Designing a minibinder against the transcriptional activator CdaR

The target is the carbohydrate diacid transcriptional activator CdaR from Eubacteriales, possibly one domain of it: MKENVTFYRDLVVDHMLICYKREVDLQRLIPEKVDYLYRLDEEKKLDFVHTLFCYADHGFDMSETAKVLHIHYNTLKYRITRIQELTGFNLHVPGRCAELLIIKRILLLLGRPID
The binder is a 66-residue minibinder, and the starting sequence is: NSEENYDRFIMRFLPVVLLFLDGLLSEDEVFERLQELAKKYGIPEEEAEKRYDRMLEIIDEHRKRR

In silico complex, binder last:
């Protein structure tokens, strides 16, 4: 069980972000394409933001993500493909998962819904 | 501009901290990546070193609470 390690990691990142908040506007750190996904989800009743960050939370494991989201594997595959097309993110490069987890912490500190 | 470069530096450094906390990078590797990022985004070496030291202080603070 890795709950303590994940929680500790989140506390460290949140602390660092709070320190940076004194120097930068955290909203400015959110990529515009993430904001675009929020608008698409609202406008078209989609679940792309939740899907993307759930995928990152599970280390880009398709099977585990689909199970957690309660959707079919092929549905998740379609969503991930569309997210990449819409955002221009290549999700399967070194460091991308960690980058998304940082973005997630920023979104939570800003009070933005993810689920 | 320099504000955008600083933002990019922060957003590229924080994932490195996650890798460090997961045990995937050593302190030396974190420092090397920080210096590379500072050079790439035009961040003064002194500022980058200050950020590294601050990261270690924050990590130590949370380890002591465990």
């Amino acid at each position: 069980m890795k709950e303590n390690v994940t929680f500790y990691r989140d506390l460290v990142v949140d602390h660092m972000l709070i320190c940076y908040k004194r120097e930068v506007d955290l909203q400015r750190l959110i990529p515009e394409k993430v904001d675009y996904l929020y608008r698409l989800d609202e406008e078209k009743k989609l679940d792309f933001v939740h899907t993307l960050f759930c995928y990152a939370d599970h280390g880009f494991d398709m099977s585990e993500t689909a199970k957690v989201l309660h959707i079919h594997y092929n549905t998740l595959k379609y969503r991930i493909t569309r997210i990449q097309e819409l955002t221009g993110f290549n999700l399967h490069v070194p460091g991308r998962c960690a980058e998304l987890l940082i973005i997630k912490r920023i979104l939570l500190l800003l009070g933005r819904p993810i689920d | 501009n320099s504000e955008e470069n600083y933002d990019r530096f922060i957003m590229r450094f924080l994932p490195v901290v996650l890798l460090f906390l997961d045990g995937l990078l050593s302190e030396d590797e974190v420092f090397e990546r920080l210096q590379e990022l500072a050079k790439k985004y035009g961040i003064p070496e002194e500022e980058a070193e200050k950020r590294y030291d601050r990261m270690l202080e924050i990590i130590d603070e949370h380890r002591k609470r465990r």
The structures and the changes in binding described here are all computed, not measured, so whether any of these designs really binds is unknown.

The first candidate carries three mutations on helix 3 of the binder: leucine in place of Arg51, leucine in place of Ile58 and phenylalanine in place of His62. If this triple is tested, it should come out far behind the starting design, which stays the working design. There, Arg51 lies against the target's Tyr20 and forms a salt bridge with its Glu23, Ile58 sits among Val12, His15 and Met16, and His62 covers Tyr8, Leu11 and Val12 while hydrogen-bonding to His15. The candidate has no reliable predicted placement, so there are no new contacts to read. Losing the charge and the hydrogen bond may contribute, but the three changes can't be separated.

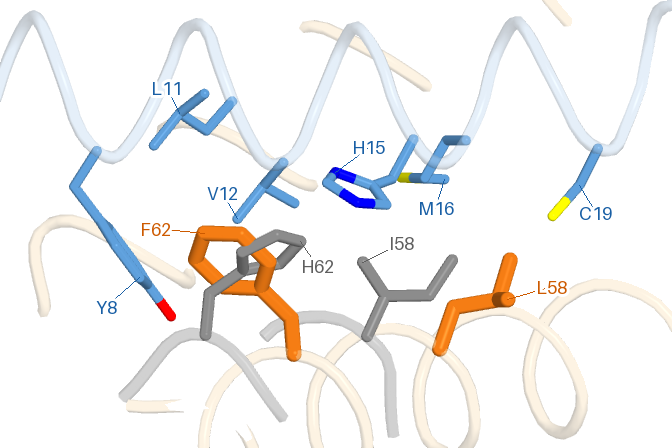
Leucine in place of Ile58 and phenylalanine in place of His62, with the old side chains gray, the new ones orange and target residues including Tyr8, Val12, His15 and Met16 blue. In every panel, a dashed line is a polar contact in that particular model; the text goes by what most predictions agree on, which may be fewer bonds.

The second candidate has lysine in place of Pro15, on helix 1. Relative to the working design, this mutation is predicted to make the interaction with the target neither stronger nor weaker, and it is not carried forward. Pro15 rests on the target's Ala98, Glu99 and Ile102, and Lys15 touches the same three. Small contacts disappear nearby: Met11 with Ile106, Leu14 with Leu17, and Leu18 with Val13. Lysine's positive charge near Glu99 possibly offsets these losses.

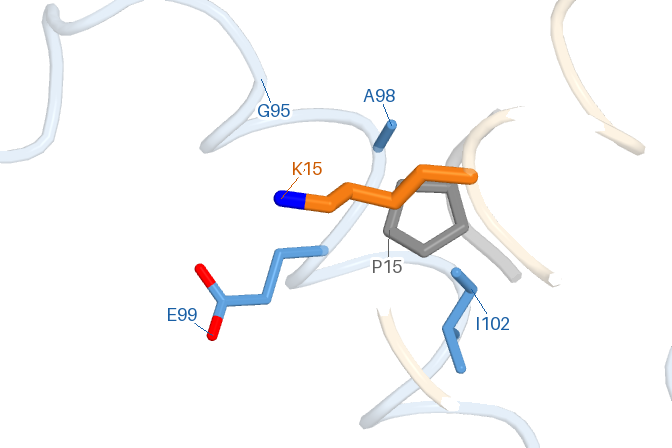
Lysine in place of Pro15, near the target's Ala98, Glu99 and Ile102.

Another candidate has valine in place of Ile58, on helix 3. With this mutation, the binder may well bind the target far less avidly, according to the prediction, so Ile58 stays. Both side chains touch the target's Val12, His15 and Met16. Valine is slightly smaller and probably fills the space less well, but the listed contacts don't explain so large a drop.

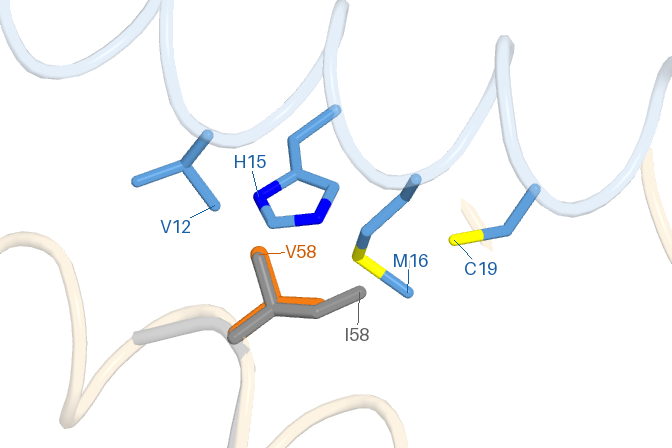
Valine in place of Ile58, beside the target's Val12, His15 and Met16.

At the start of helix 1, a candidate has glutamine in place of Glu3. If it is tested, it should come out ahead of the working design, and it now takes over that role. Glu3 only grazes the target's Arg28, whereas Gln3 lightly touches Glu23, Val24 and Arg28. A plausible reason is that the neutral side chain avoids the repulsion a negative charge would feel near Glu23.

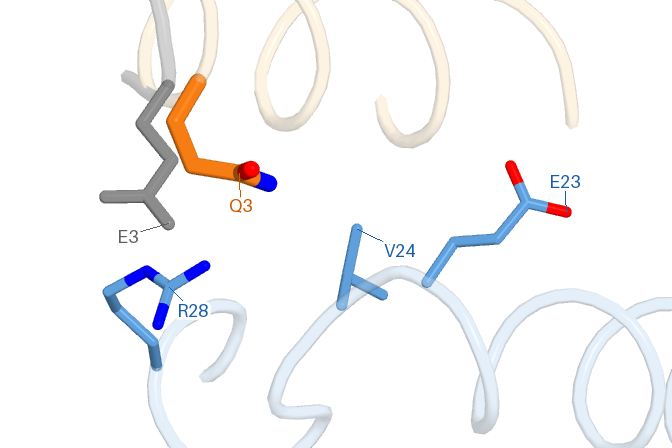
Glutamine in place of Glu3, near the target's Glu23, Val24 and Arg28.

The next candidate combines glycine in place of Leu14, valine in place of Met55 and valine in place of Arg66. Relative to the working design, the trio is predicted to make the interaction much weaker, and it is dropped. Leu14, on helix 1, is surrounded by the target's Met16, Leu17, Tyr20 and Ile102; Met55, on helix 3, touches Met16; Arg66, in the tail, has no lasting contact. The candidate's placement is too uncertain to compare. Glycine has no side chain to offer this greasy pocket, which may matter most, though the trial doesn't isolate it.

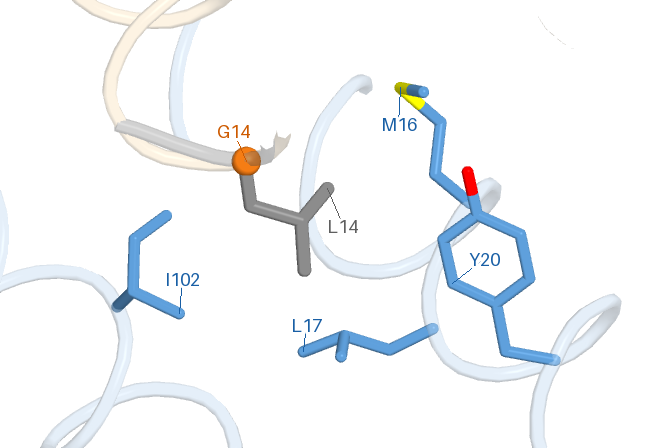
Glycine in place of Leu14, laid onto the earlier design's pose, with the target's Met16, Leu17, Tyr20 and Ile102.

A further candidate has phenylalanine in place of Met11, histidine in place of Phe13 and phenylalanine in place of Arg54. With these mutations, the binder may well bind the target more avidly, by prediction, and all three are carried forward. Met11 touches the target's Leu29, Ile102 and Ile106; Phe11 keeps these and adds Ile103. Phe13 merely brushes Met16 and Tyr20, while His13 lies against Tyr20 and hydrogen-bonds to it. Arg54 skims His15 and Cys19, but Phe54 settles on Met16, Cys19 and Tyr20. Elsewhere, Arg12 gains a salt bridge with Glu99 and Arg51 a hydrogen bond to Tyr20, while Asp7, Leu14 and Leu18 each lose one contact. More aromatic surface against nonpolar residues probably helps, but the credit belongs to the group.

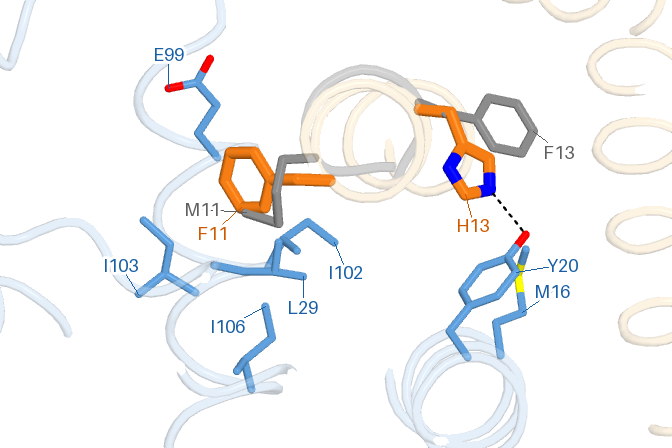
Phenylalanine in place of Met11 and histidine in place of Phe13, near target residues including Tyr20, Leu29, Ile102 and Ile103.

The following candidate has tyrosine in place of Phe11, valine in place of Leu18 and valine in place of Leu21, all on helix 1. If it is tested, it should come out level with the working design, which is kept. Tyr11 loses the target's Ile102 and Ile106 but gains packing and a hydrogen bond with Glu99. Val18 keeps Arg9 and Ile102, exchanging Leu101 for Ala98. Val21 keeps Tyr8 and Arg9 but loses Val12. The new polar contact may roughly balance the lost nonpolar ones.

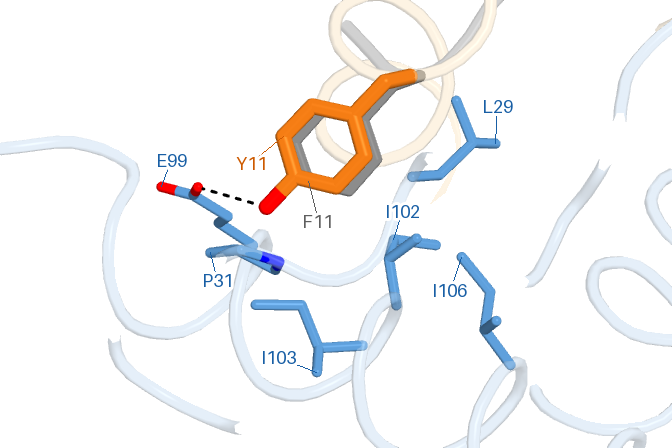
Tyrosine in place of Phe11, near the target's Leu29, Glu99, Ile102, Ile103 and Ile106.

Here the candidate has glycine in place of Asp7, leucine in place of Phe11 and tyrosine in place of Phe54. Relative to the working design, it is predicted to make the interaction much weaker, and none of the three is kept. Asp7 touches the target's Val24 and forms a salt bridge with Arg28; Gly7 only grazes Val24 and Leu29. Leu11 is left with light touches where Phe11 sat firmly, and Tyr54 keeps Cys19 but loses Met16 and Tyr20. Arg51 does regain its salt bridge with Glu23. The missing charge at position 7 and the smaller side chain at 11 are likely contributors, unresolved by this trial.

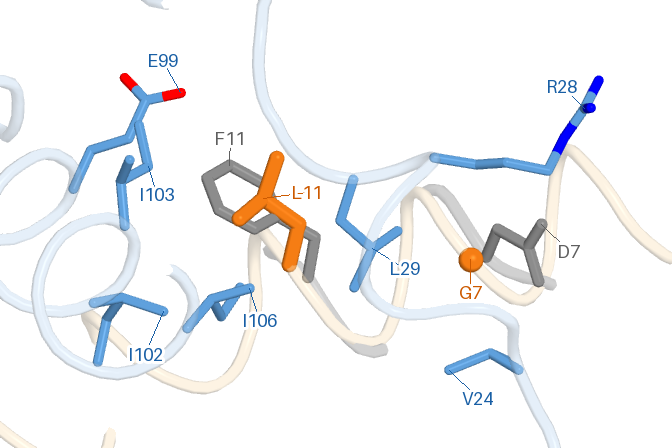
Leucine in place of Phe11 and glycine in place of Asp7, near target residues including Val24, Arg28, Leu29 and Ile103.

One candidate has valine in place of Pro15, valine in place of Leu18 and isoleucine in place of Glu61. With these mutations, the binder may well bind the target just as before, the prediction suggests, so the working design stands. Val15 keeps the target's Glu99 and Ile102 but loses Ala98. Val18 keeps Ile102 and gains Ala98, losing Arg9 and Leu101. Position 61, on helix 3, brushes His15 either way. The replacements at 15 and 18 remain nonpolar, which may be why little changes overall.

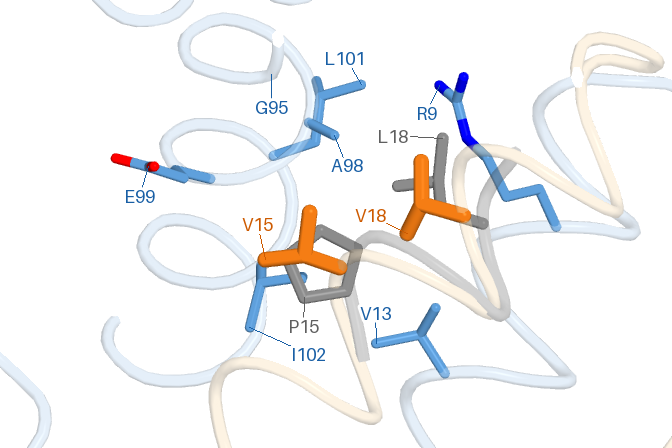
Valine in place of Leu18 and valine in place of Pro15, near target residues including Arg9, Ala98, Glu99 and Ile102.

Now a candidate has alanine in place of Leu21, on helix 1. If it is tested, it should come out behind the working design, so Leu21 stays. Leu21 covers the target's Tyr8, Arg9 and Val12, whereas Ala21 reaches only Arg9. Leu18 and Asp22 each gain a contact, and Arg51 exchanges its hydrogen bond with Tyr20 for a salt bridge with Glu23. These gains apparently don't make up for the lost nonpolar surface.

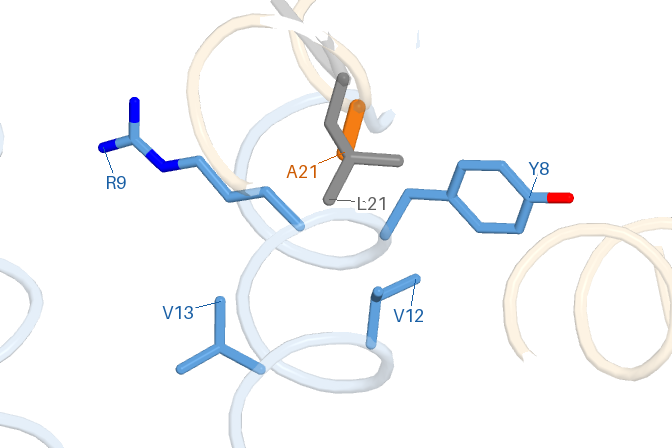
Alanine in place of Leu21, near the target's Tyr8, Arg9 and Val12.

A candidate with three changes in charged residues has glutamate in place of Asp7, glutamate in place of Asp22 and valine in place of Glu47. Relative to the working design, it is predicted to make the interaction stronger, and it becomes the new working design. Glu7 keeps the contact with the target's Val24 and the salt bridge with Arg28. Glu22 keeps the salt bridge with Arg9 and also lies against it. Val47 has no lasting contact, but Glu47 had placed a negative charge close to the target's Glu23. Gln3 now hydrogen-bonds to the backbone of Glu23, while Arg51 loses its hydrogen bond to Tyr20. Relief of repulsion around Glu23 may help, though the three effects aren't separated.

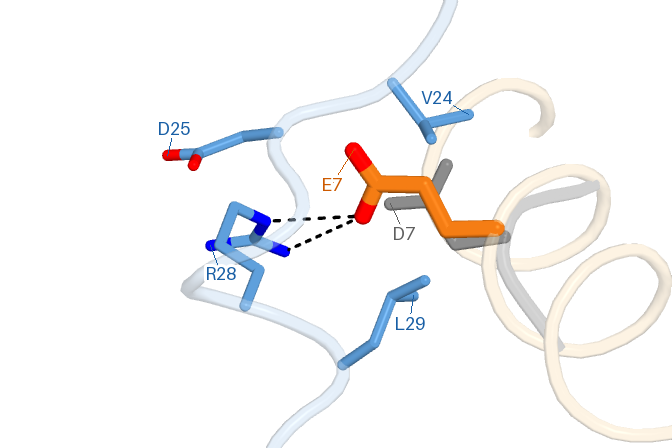
Glutamate in place of Asp7, near the target's Val24, Arg28 and Leu29.

Another triple has phenylalanine in place of Leu18, aspartate in place of Glu22 and leucine in place of Phe54. With these mutations, the binder may well bind the target less avidly, by prediction, and they are set aside. Phe18 keeps all of Leu18's contacts, with the target's Arg9, Ala98, Leu101 and Ile102, and adds Val13. Asp22 still pairs with Arg9. Leu54 keeps Cys19 and Tyr20 but loses Met16, and Leu21 loses Tyr8. Losing the aromatic ring at 54 may count, but the contacts give no clear explanation.

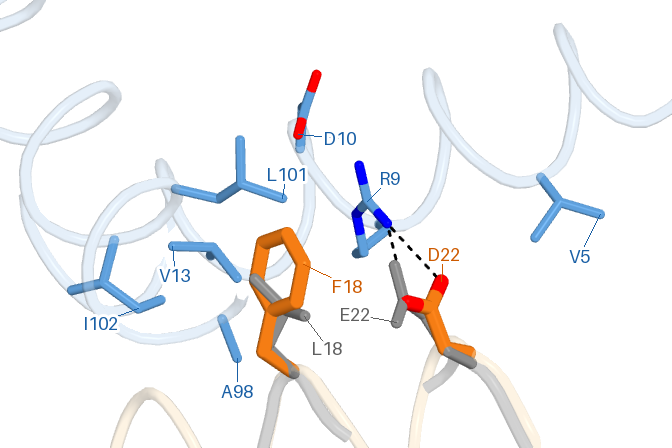
Phenylalanine in place of Leu18 and aspartate in place of Glu22, near target residues including Arg9, Val13, Leu101 and Ile102.

The candidate that follows has asparagine in place of Gln3, histidine in place of Arg12 and serine in place of Leu18. If it is tested, it should come out behind the working design, which is retained. Asn3 loses the hydrogen bond to the backbone of the target's Glu23. His12 only skims Glu99, where Arg12 has a salt bridge. Ser18 keeps Arg9 but loses Ala98, Leu101 and Ile102. A small polar side chain is probably a poor match for that nonpolar patch, though all three positions lose something.

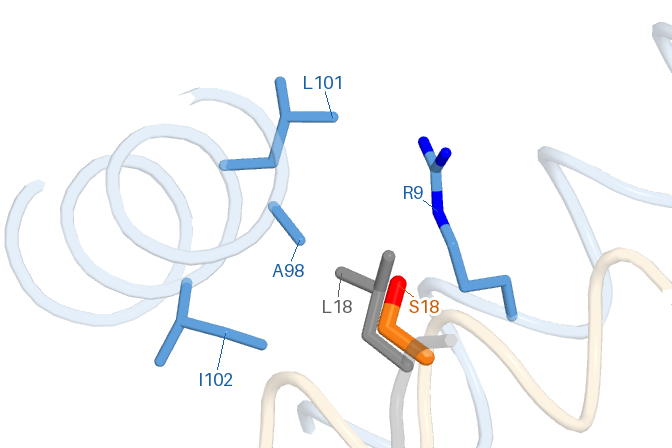
Serine in place of Leu18, near the target's Arg9, Ala98, Leu101 and Ile102.

A different candidate has phenylalanine in place of Ile10, phenylalanine in place of Glu22 and alanine in place of Arg51. Relative to the working design, it is predicted to make the interaction much weaker, and it is rejected. Phe10 actually gains contacts, adding the target's Glu23 and Val24 to Tyr20. Phe22 touches Arg9 and Leu101 but gives up the salt bridge with Arg9, and Ala51 merely grazes Tyr20, which Arg51 covers. The lost charge at 22 is a likely factor, but the changes came together.

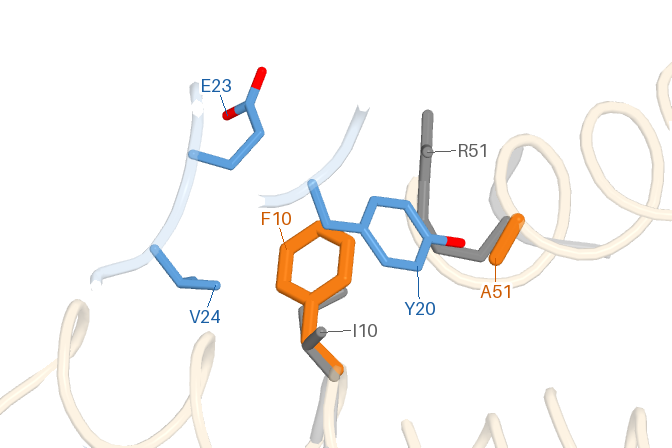
Phenylalanine in place of Ile10 and alanine in place of Arg51, near the target's Tyr20, Glu23 and Val24.

This candidate has lysine in place of Arg63, toward the end of helix 3. With this mutation, the binder may well bind the target just as before, by prediction, and Arg63 is kept. Either side chain only brushes the target's Tyr8, and Tyr6 loses its packing against Glu23. The positive charge is unchanged, consistent with the small effect.

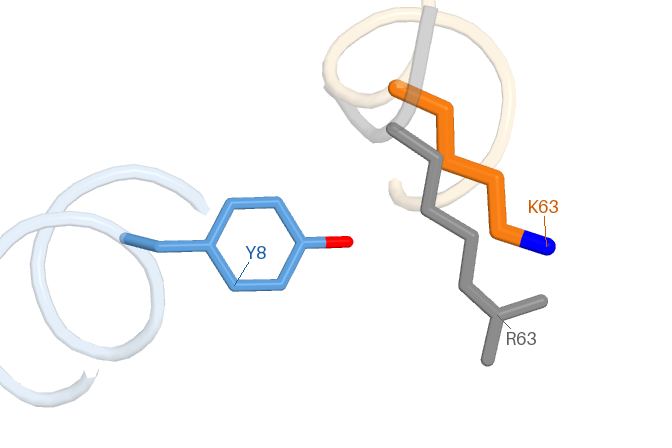
Lysine in place of Arg63, near the target's Tyr8.

The candidate considered here has glutamine in place of Glu7, asparagine in place of Phe11 and isoleucine in place of Pro15. If it is tested, it should come out far behind the working design, which is unchanged. The binder shifts on the target. Gln7 loses the salt bridge with Arg28, Asn11 has only light contacts with Val24, Asp25 and Leu29 in place of Phe11's broad nonpolar ones, and Ile15 moves from Ala98, Glu99 and Ile102 to Leu29. Polar asparagine is probably ill-suited to a nonpolar site, but the shift may reflect any of the three.

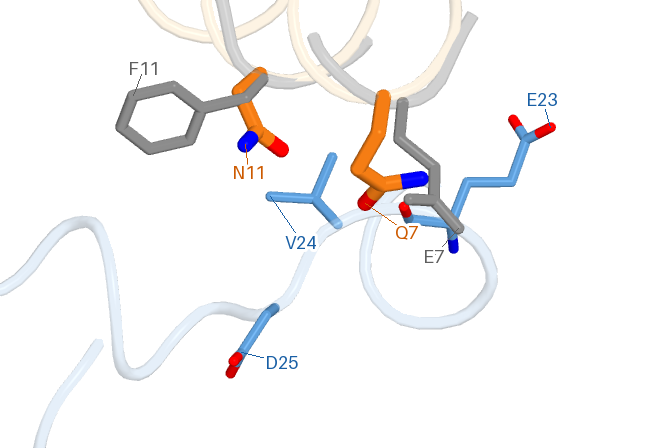
Asparagine in place of Phe11 and glutamine in place of Glu7, with the old binder laid onto the new pose, near the target's Glu23, Val24 and Asp25.

The best design overall is therefore the one with Gln3, Glu7, Phe11, His13, Glu22, Val47 and Phe54, and it is predicted to bind far better than the start: NSQENYERFIFRHLPVVLLFLEGLLSEDEVFERLQELAKKYGIPEEVAEKRYDFMLEIIDEHRKRR

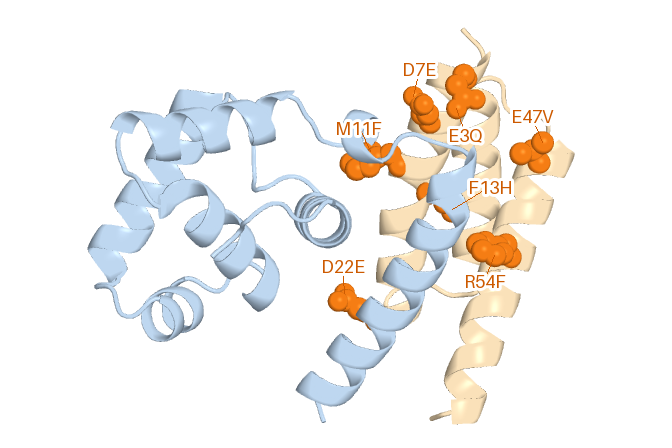
The whole final complex, with the target pale blue, the binder pale orange and the side chains that differ from the start shown as orange spheres.

What this target wants, as far as the predictions show, is a nonpolar face on helix 1 with charges placed around it. Position 11 favors an aromatic side chain against Leu29, Ile102 and Ile103; leucine and asparagine appear only in much weaker groups. Leucine suits 14, 18 and 21. Alanine at 21 is worse on its own, while valine at 18 and 21 is tolerated in combination; glycine at 14 and serine at 18 look unwise, though neither was isolated. Position 15 is forgiving, accepting lysine alone.

Around that face, the predictions favor an acid at 7 for Arg28, an acid at 22 for Arg9, and arginine at 12 for Glu99. Near the target's own Glu23, negative charge is best avoided: neutral glutamine at 3 helps on its own, and removing the acid at 47 belongs to a group that helps.

On helix 3, isoleucine at 58 is the firmest requirement, since even valine alone costs a great deal. Phenylalanine at 54, histidine at 62 and arginine at 51 also look worth keeping, with less certainty because their replacements were always tested in company. Position 63 can be arginine or lysine.